Fitting a nanobody to a bacterial biotin/lipoyl-binding carrier protein

A lysine set between two methionines was the landmark of our site, on a bacterial biotin/lipoyl-binding carrier protein. Every structure and binding outcome here came from computation, and none was measured.

Here was the target: MEDGFPVRAELPGTVAAVLVTAGSEVEAGATLVLLDSMKMEIPVLAPRAGHVRRVVVGPGDRLQQGDLVAVLDPALT

And here was the starting nanobody: EVQLVESGGGVVQPGGSLRLSCVASRITSIIKYLAWYRQTPGNQRDWLATISLDGSATYADSVKGRFTVSRDNAKNTVYLQMNSLRPEDTALYYCRDLIRNYWGQGTLVTVSS

Modelled complex:
């Protein structure tokens, strides 16, 4: 937890889909989660390449700006 | 590579109005979802509004009824009309392409009496 990179929701929305799991490898810009924000389908994106340590949200969860979505491992390749 | 440039910031009196622009360049397609954020020193960027490709928009409660977002797709430009401005609206205002995760440089709005 402490040394991972947190990925947080940057606007309010409801989780429509989770597209990754713990252990997934992602590139910068990869979609981790889709949010439904007033009928707009907004991706929550990986801000950097890494591997997903954990995803803390599931479909149907209501999020506010700042809520934790996932933690990325800072370890390279 | 998308480049977003905000403009229209300045100093206004409380109760005044400003219109911000966000111009997209180096783009071969229209921005699908664009959001406005603002930031005060020492704080995270606060989400204000999002506009979709078809012009549908959502707003944070703090600005609903005072701010209106609109877009002109022919000019690749999104606007933020800010009315009834208050000192607490003083901030650096950013636009953001929510799909490409690209931010503008920000434009400063100061509301002071």
């Amino acid at each position: 937890m402490e040394d991972g990179f947190p990925v947080r929701a940057e606007l309010p929305g409801t989780v429509a889909a989770v597209l990754v799991t713990a252990g997934s490898e992602v590139e910068a810009g990869a979609t981790l989660v889709l949010l439904d924000s007033m009928k707009m389908e907004i991706p929550v994106l990986a801000p950097r390449a890494g591997h997903v340590r954990r995803v803390v949200v599931g479909p149907g969860d209501r999020l506010q700006q700042g809520d934790l979505v996932a933690v990325l491992d800072p370890a390279l390749t | 590579e998308v480049q977003l440039v905000e403009s229209g910031g300045g100093v206004v009196q409380p109760g005044g109005s400003l219109r911000l622009s966000c111009v997209a360049s180096r783009i071969t397609s229209i921005i699908k979802y664009l959001a406005w954020y603002r930031q005060t020193p020492g704080n995270q960027r606060d989400w204000l509004a999002t506009i979709s490709l078809d012009g549908s928009a959502t707003y944070a409660d703090s600005v609903k009824g005072r701010f209106t977002v609109s877009r002109d797709n022919a000019k690749n430009t999104v606007y933020l009309q800010m009315n009834s401005l208050r000192p607490e609206d003083t901030a650096l205002y950013y636009c953001r392409d929510l799909i490409r995760n690209y931010w503008g440089q920000g434009t400063l709005v100061t509301v002071s009496s």

Numbering ran sequentially along each chain, with no antibody scheme. The landmark was the target's Lys39, flanked by Met38 and Met40. Beyond it ran a strand through Glu41, Ile42, Pro43 and Leu45, and a nearby loop supplied Glu10, Leu11 and Pro12. All mutations were in the binder, and each mutant was compared with the template, the best design up to that point.

(1) We began with T58R+L98F. In CDR2, Thr58 lay against target Met38 and Met40, while Leu98 in CDR3 met target Ile42. Applied to this binder, the pair was predicted to be very detrimental to binding. No reliable complex emerged. A charged arginine may have suited the methionines poorly, but either mutation could have been responsible.

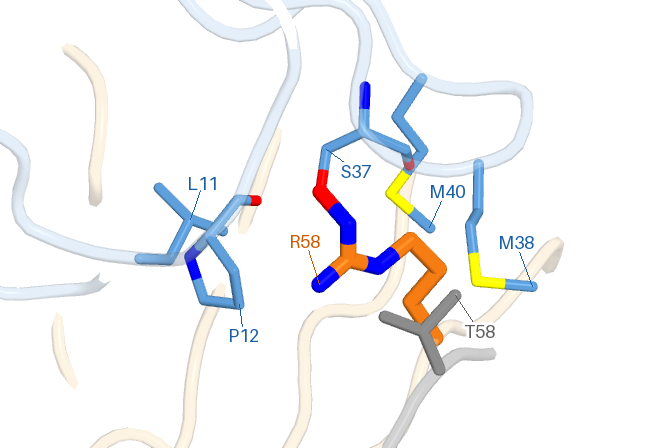
T58R near target Met38 and Met40, with the old side chain gray, the new one orange and target residues blue. Each close-up shows one of several predicted models, with close polar atoms joined by dashes; a bond that most other predictions lack is treated as absent in the text.

(2) R96I+L98P changed two CDR3 residues: Arg96, salt-bridged to target Glu10, and Leu98, resting on target Ile42. Applied to the template, it strongly disfavored binding in the model. The binder found no dependable placement. Isoleucine could not pair with a carboxylate, and proline may have distorted the loop.

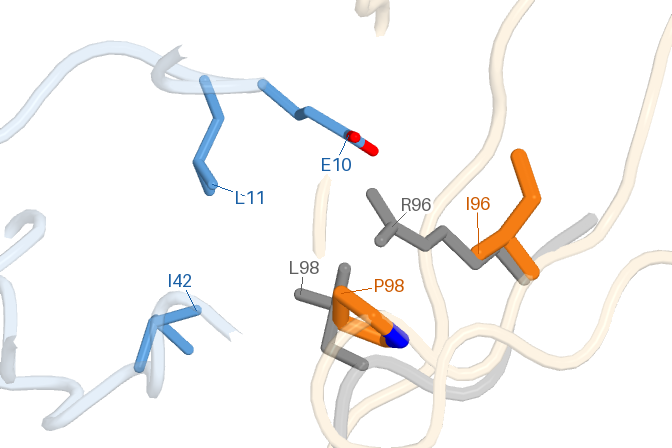
R96I+L98P laid onto the template's pose, with target Glu10, Leu11 and Ile42.

(3) A57N+R96H replaced Ala57, which only grazed target Met40, and Arg96, the partner of target Glu10. Here we noted a sharp weakening of predicted affinity. The docking was again uncertain. Histidine, shorter and mostly uncharged, was probably a poor substitute in the salt bridge.

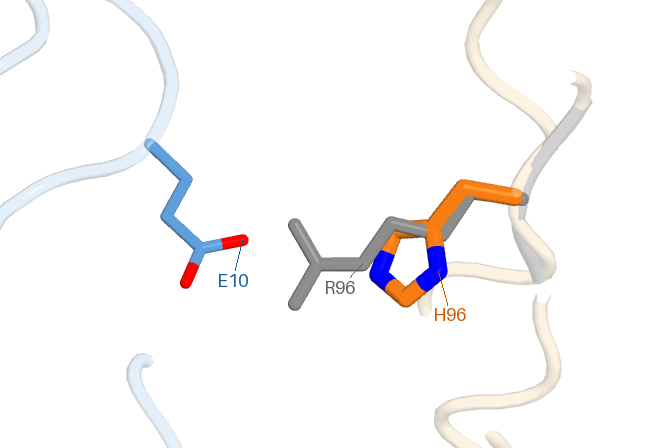
R96H laid onto the template's pose, beside target Glu10.

(4) Next came Y33H+T50R. Tyr33 in CDR1 covered target Met40, Glu41 and Ile42 and hydrogen-bonded to the Glu41 backbone; Thr50 in CDR2 touched the same methionine. Following these mutations, the binder was expected to bind far more weakly. With no trustworthy structure, we could only suspect the smaller ring, or a charge pushed into a greasy patch.

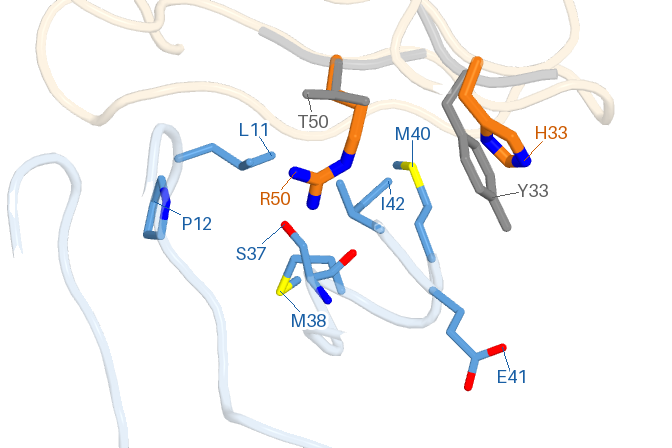
Y33H+T50R laid onto the template's pose, near target Leu11 and Met38, Met40, Glu41 and Ile42.

(5) T58G+N101M altered Thr58, on target Met38 and Met40, and Asn101 in CDR3, on target Leu45. The prediction classed this mutant as strongly affinity-enhancing, and it became the template. Met101 spanned target Leu45 and Pro47, a nonpolar surface that plausibly preferred it to an amide. Gly58 hardly met the methionines, but binder Trp47 now reached target Met38, and binder Arg96 lay closer against target Glu10. The credit could not be divided.

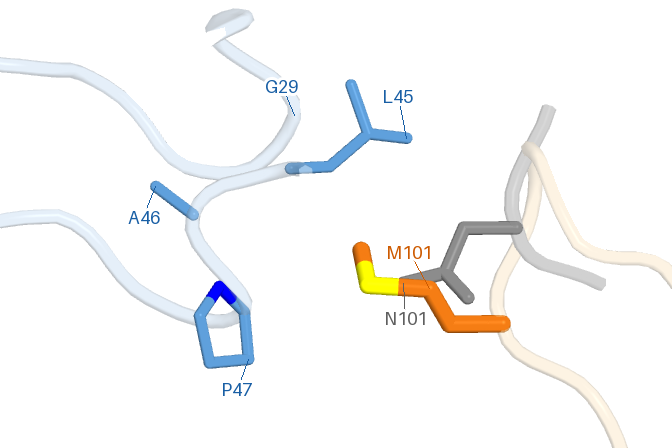
N101M with target Gly29, Leu45, Ala46 and Pro47.

(6) In Y33R+I99F, we exchanged Tyr33, which by now lined the target strand from Met40 to Pro43, and Ile99, which sat on that proline. Introduced into the binder, the pair left computed affinity badly compromised. No convincing arrangement was found. Arginine probably could not reproduce the ring's packing, though the bulkier phenylalanine may also have interfered.

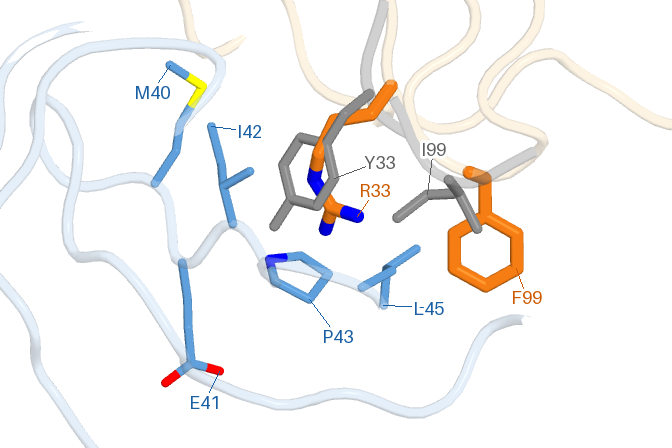
Y33R+I99F laid onto the template's pose, along target Met40 to Pro43 and Leu45.

(7) T50K+R96F took Thr50 from target Met40 and Arg96 from its salt bridge with target Glu10. This was predicted to be highly detrimental, and the binding mode was left unresolved. Two earlier suspects had returned: a positive charge by the methionine, and an acid deprived of its partner.

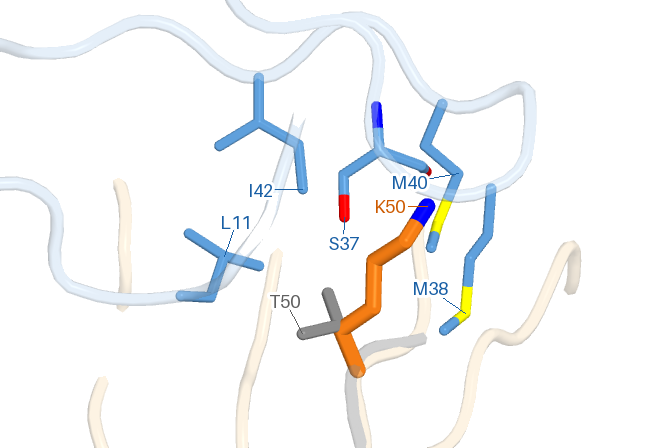
T50K laid onto the template's pose, among target Leu11, Met38, Met40 and Ile42.

(8) T50I+S56Y changed two CDR2 residues at target Met40, where Thr50 made contact and Ser56 only brushed past. Applied to the template, it favored binding in the model, and we carried both mutations forward. Ile50 nestled among target Leu11, Met38, Met40 and Ile42, while Tyr56 lay against target Lys39 and Met40. Binder Leu98 eased off target Ile42. Burying more nonpolar surface was the likely benefit, though neither mutation was tested alone.

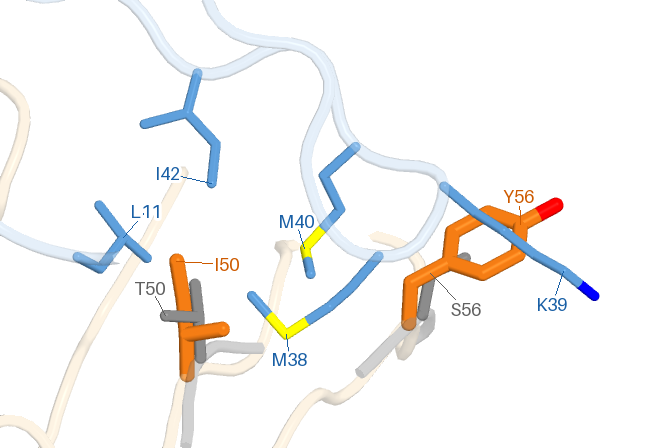
T50I+S56Y with target Leu11, Met38, Lys39, Met40 and Ile42.

(9) Y33F+L98R removed the hydroxyl from Tyr33, bonded to the target's Glu41 backbone, and replaced Leu98, now only skimming target Glu10, Ile42 and Leu45. Predicted affinity fell steeply. Phe33 held target Ile42 and Pro43 but lost Met40, Glu41 and the hydrogen bond. Arg98 bonded to the target's Pro43 backbone, yet binder Ile50, Tyr56 and Ile99 each gave up some contact. The hydroxyl may have held the ring in register, or the arginine may have shifted the binder.

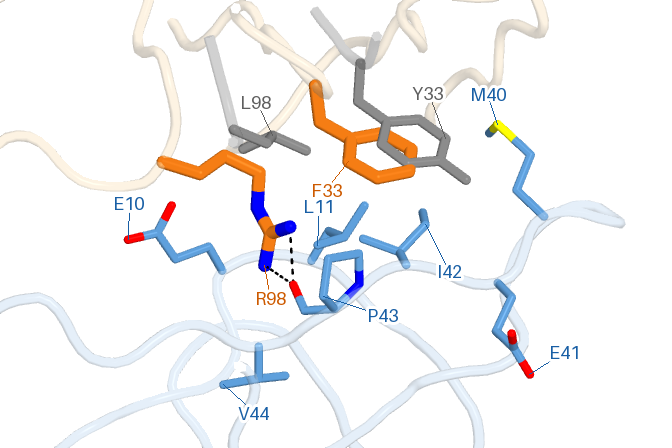
Y33F+L98R with target Glu10, Leu11 and Met40 to Val44.

(10) Y33M+L98F revisited Tyr33, along the target strand, and the loosely engaged Leu98. Afterward, the binder was expected to bind much more weakly. Met33 scarcely reached target Met40 and Glu41, although Phe98 settled on target Glu10, Leu11 and Ile42. Binder Ile50 left target Met40, and binder Tyr37 moved its hydrogen bond from the backbone of target Glu10 to the side chain. The added CDR3 packing apparently could not replace the tyrosine.

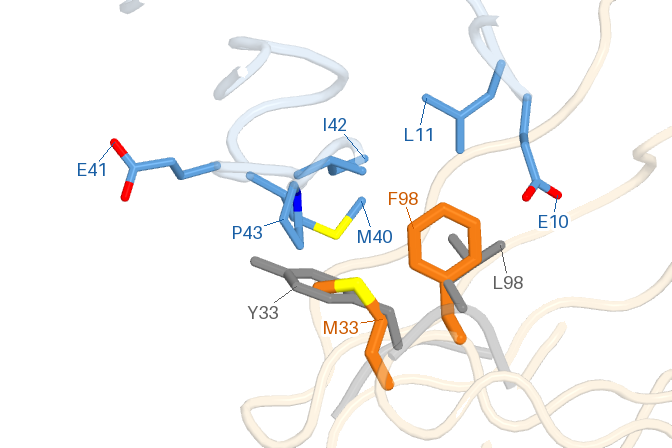
Y33M+L98F with target Glu10, Leu11 and Met40 to Pro43.

(11) A57P+M101D changed Ala57, at the fringe of target Met40, and Met101, lying over target Leu45, Ala46 and Pro47. The model classed the mutant as severely affinity-reducing. Pro57 stayed peripheral, Asp101 made no lasting contact, and binder Ile50 lost target Ile42. A short, charged side chain presumably had little to offer that nonpolar patch.

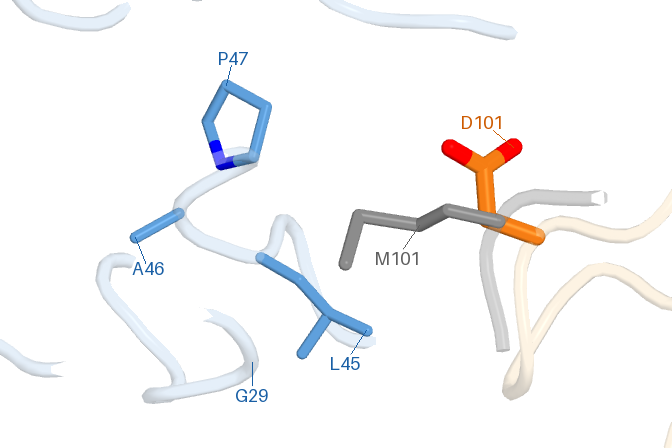
M101D with target Gly29, Leu45, Ala46 and Pro47.

(12) Y33N+I50W replaced Tyr33, on target Met40 through Pro43, and Ile50, within the target's hydrophobic cluster around Leu11 and Met40. Introduced together, they greatly compromised computed affinity. The complex could not be modelled with confidence. Asparagine offered little surface, and tryptophan may have overfilled a space that accommodated isoleucine.

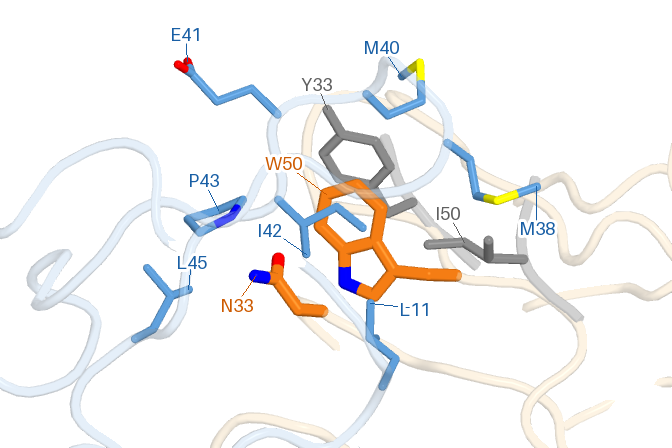
Y33N+I50W laid onto the template's pose, near target Leu11, Met38 and Met40 to Pro43.

(13) Y33V+S52R paired a change to the strand-binding Tyr33 with one to Ser52, which touched target Met40. The predicted effect on binding was heavily detrimental. Arg52 kept the methionine contact, but Val33 only grazed target Ile42. Binder Tyr37 moved onto target Glu10 as binder Ile50 lost target Leu11. Valine was probably too short, and it had no side-chain hydrogen bond to give.

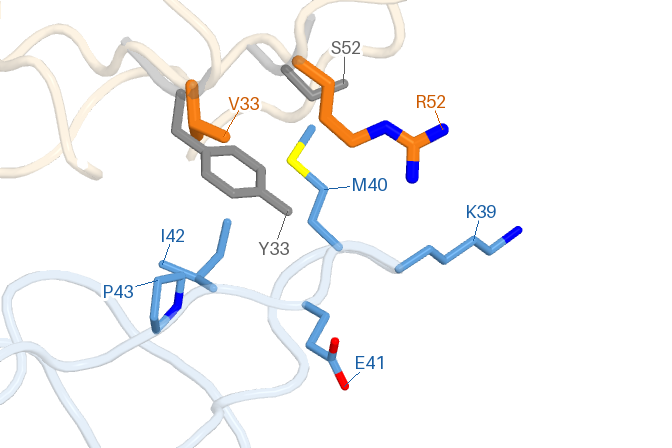
Y33V+S52R with target Lys39 to Pro43.

(14) Y33N+M101A shortened Tyr33, over target Met40 to Pro43, and Met101, over target Leu45 to Pro47. On the template, this markedly disfavored modelled binding. Asn33 retained only target Ile42, and Ala101 made just glancing contacts. Binder Tyr37 and Leu98 gained some packing, while Ile50 lost some. Both ends of the strand had been uncovered, which likely explained the loss.

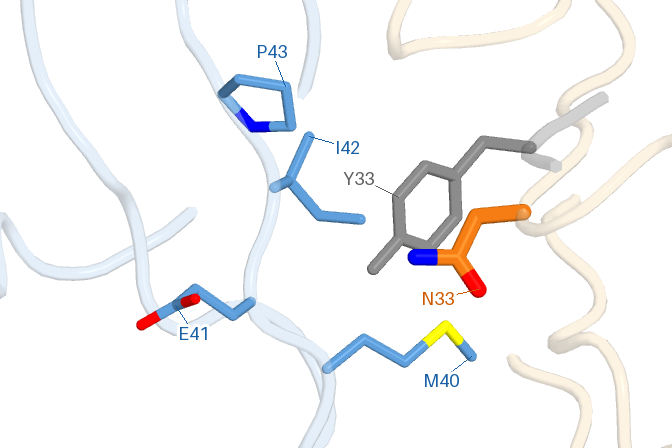
Y33N with target Met40 to Pro43.

(15) I30P+Y59V involved Ile30 in CDR1, which had no persistent target contact, and Tyr59 in CDR2, which just brushed target Met38. We noted an improvement in predicted affinity, and this mutant became the template. Pro30 stayed clear of the target, Val59 remained marginal, and binder Met101 let go of target Ala46. The contacts did not explain the gain; an effect on loop shape was only a guess.

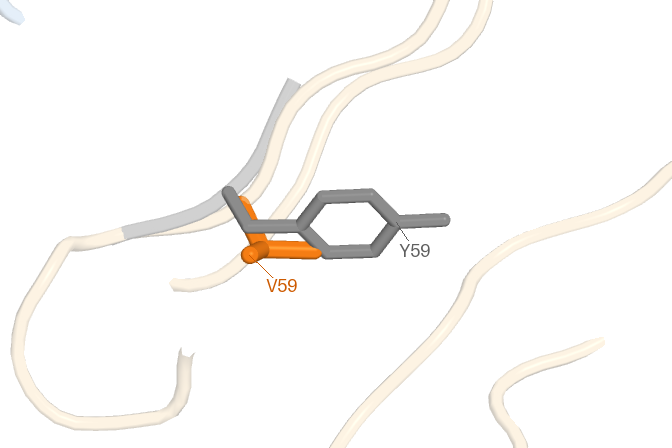
Y59V, with no target residue near enough to be drawn.

(16) Y33I+A57I swapped Tyr33, with its ring packing and bond to the target's Glu41 backbone, and Ala57, at the edge of target Met38 and Met40. The resulting binder was expected to bind far more weakly. Ile33 reached only target Ile42, and Ile57 added nothing evident. Hydrophobicity alone seemed insufficient at position 33.

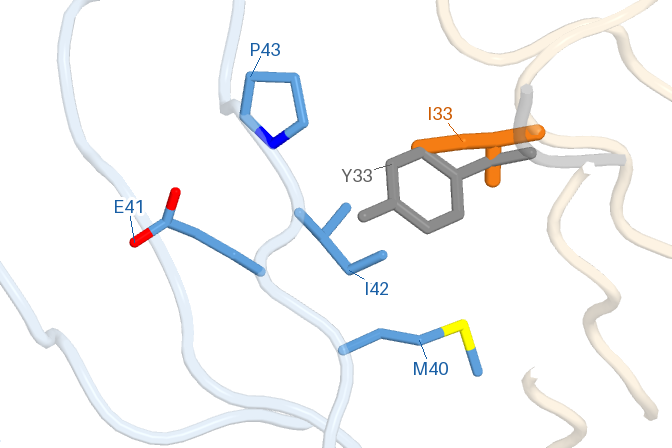
Y33I with target Met40 to Pro43.

(17) G58F+M101W enlarged Gly58, lightly touching target Met38, and Met101, on target Leu45 and Pro47. The prediction classed it as strongly affinity-reducing. Phe58 did engage target Met38, but Trp101 kept only target Pro47, and binder Ile50 lost target Leu11. The rigid rings may have kept the binder from seating closely.

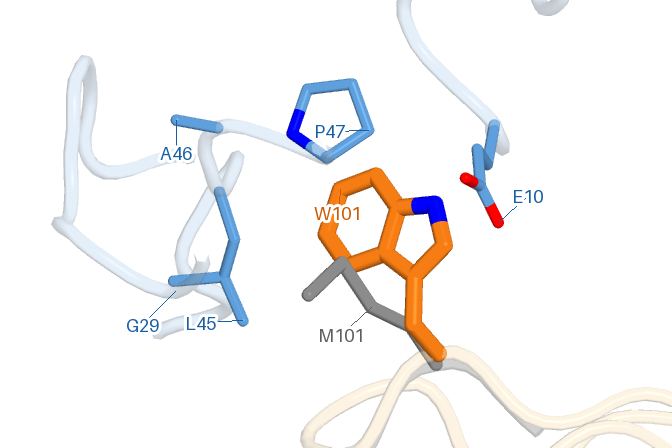
M101W with target Glu10, Gly29, Leu45, Ala46 and Pro47.

The best design overall was therefore mutant 15, carrying I30P+T50I+S56Y+T58G+Y59V+N101M. Its interface was confidently modelled, and it was predicted to bind far better than the starting nanobody.

Its sequence was: EVQLVESGGGVVQPGGSLRLSCVASRITSPIKYLAWYRQTPGNQRDWLAIISLDGYAGVADSVKGRFTVSRDNAKNTVYLQMNSLRPEDTALYYCRDLIRMYWGQGTLVTVSS

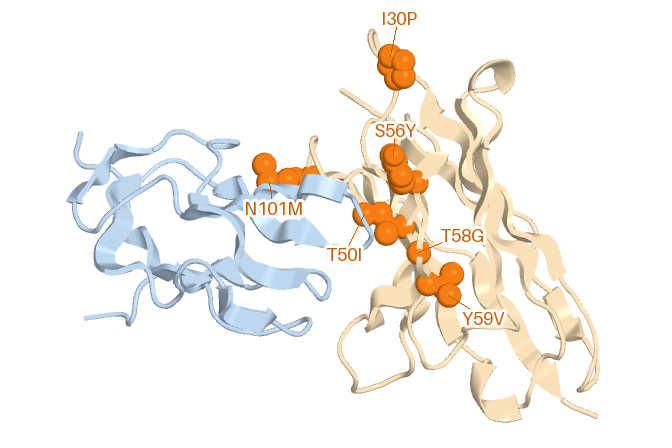
The final complex, with the target pale blue, the binder pale orange and side chains that differ from the start as orange spheres.

So what did this target want? Mutations always came in pairs, so preferences at single positions remained inferences. The predictions favored tyrosine at binder position 33, covering target Met40 to Pro43 and bonding to the Glu41 backbone, and arginine at 96, paired with target Glu10. Every mutant that replaced either fared much worse.

Around the target's methionines, they favored a medium-sized hydrophobe, isoleucine, at binder position 50, with tyrosine at 56 and glycine at 58. Further along the strand, binder Ile99 covered target Pro43, and a flexible methionine at 101 suited target Leu45 and Pro47. Framework residues, never varied, completed the interface: binder Tyr37 bonded to the backbone of target Glu10, Arg45 and Trp47 made backbone hydrogen bonds with target Gln65, and Trp47 also covered target Leu11, Pro12 and Met38.

The predictions argued against charge or large rings at binder positions 50, 58 and 101, against trimming 101 to alanine, and against trading Tyr33 for new contacts elsewhere.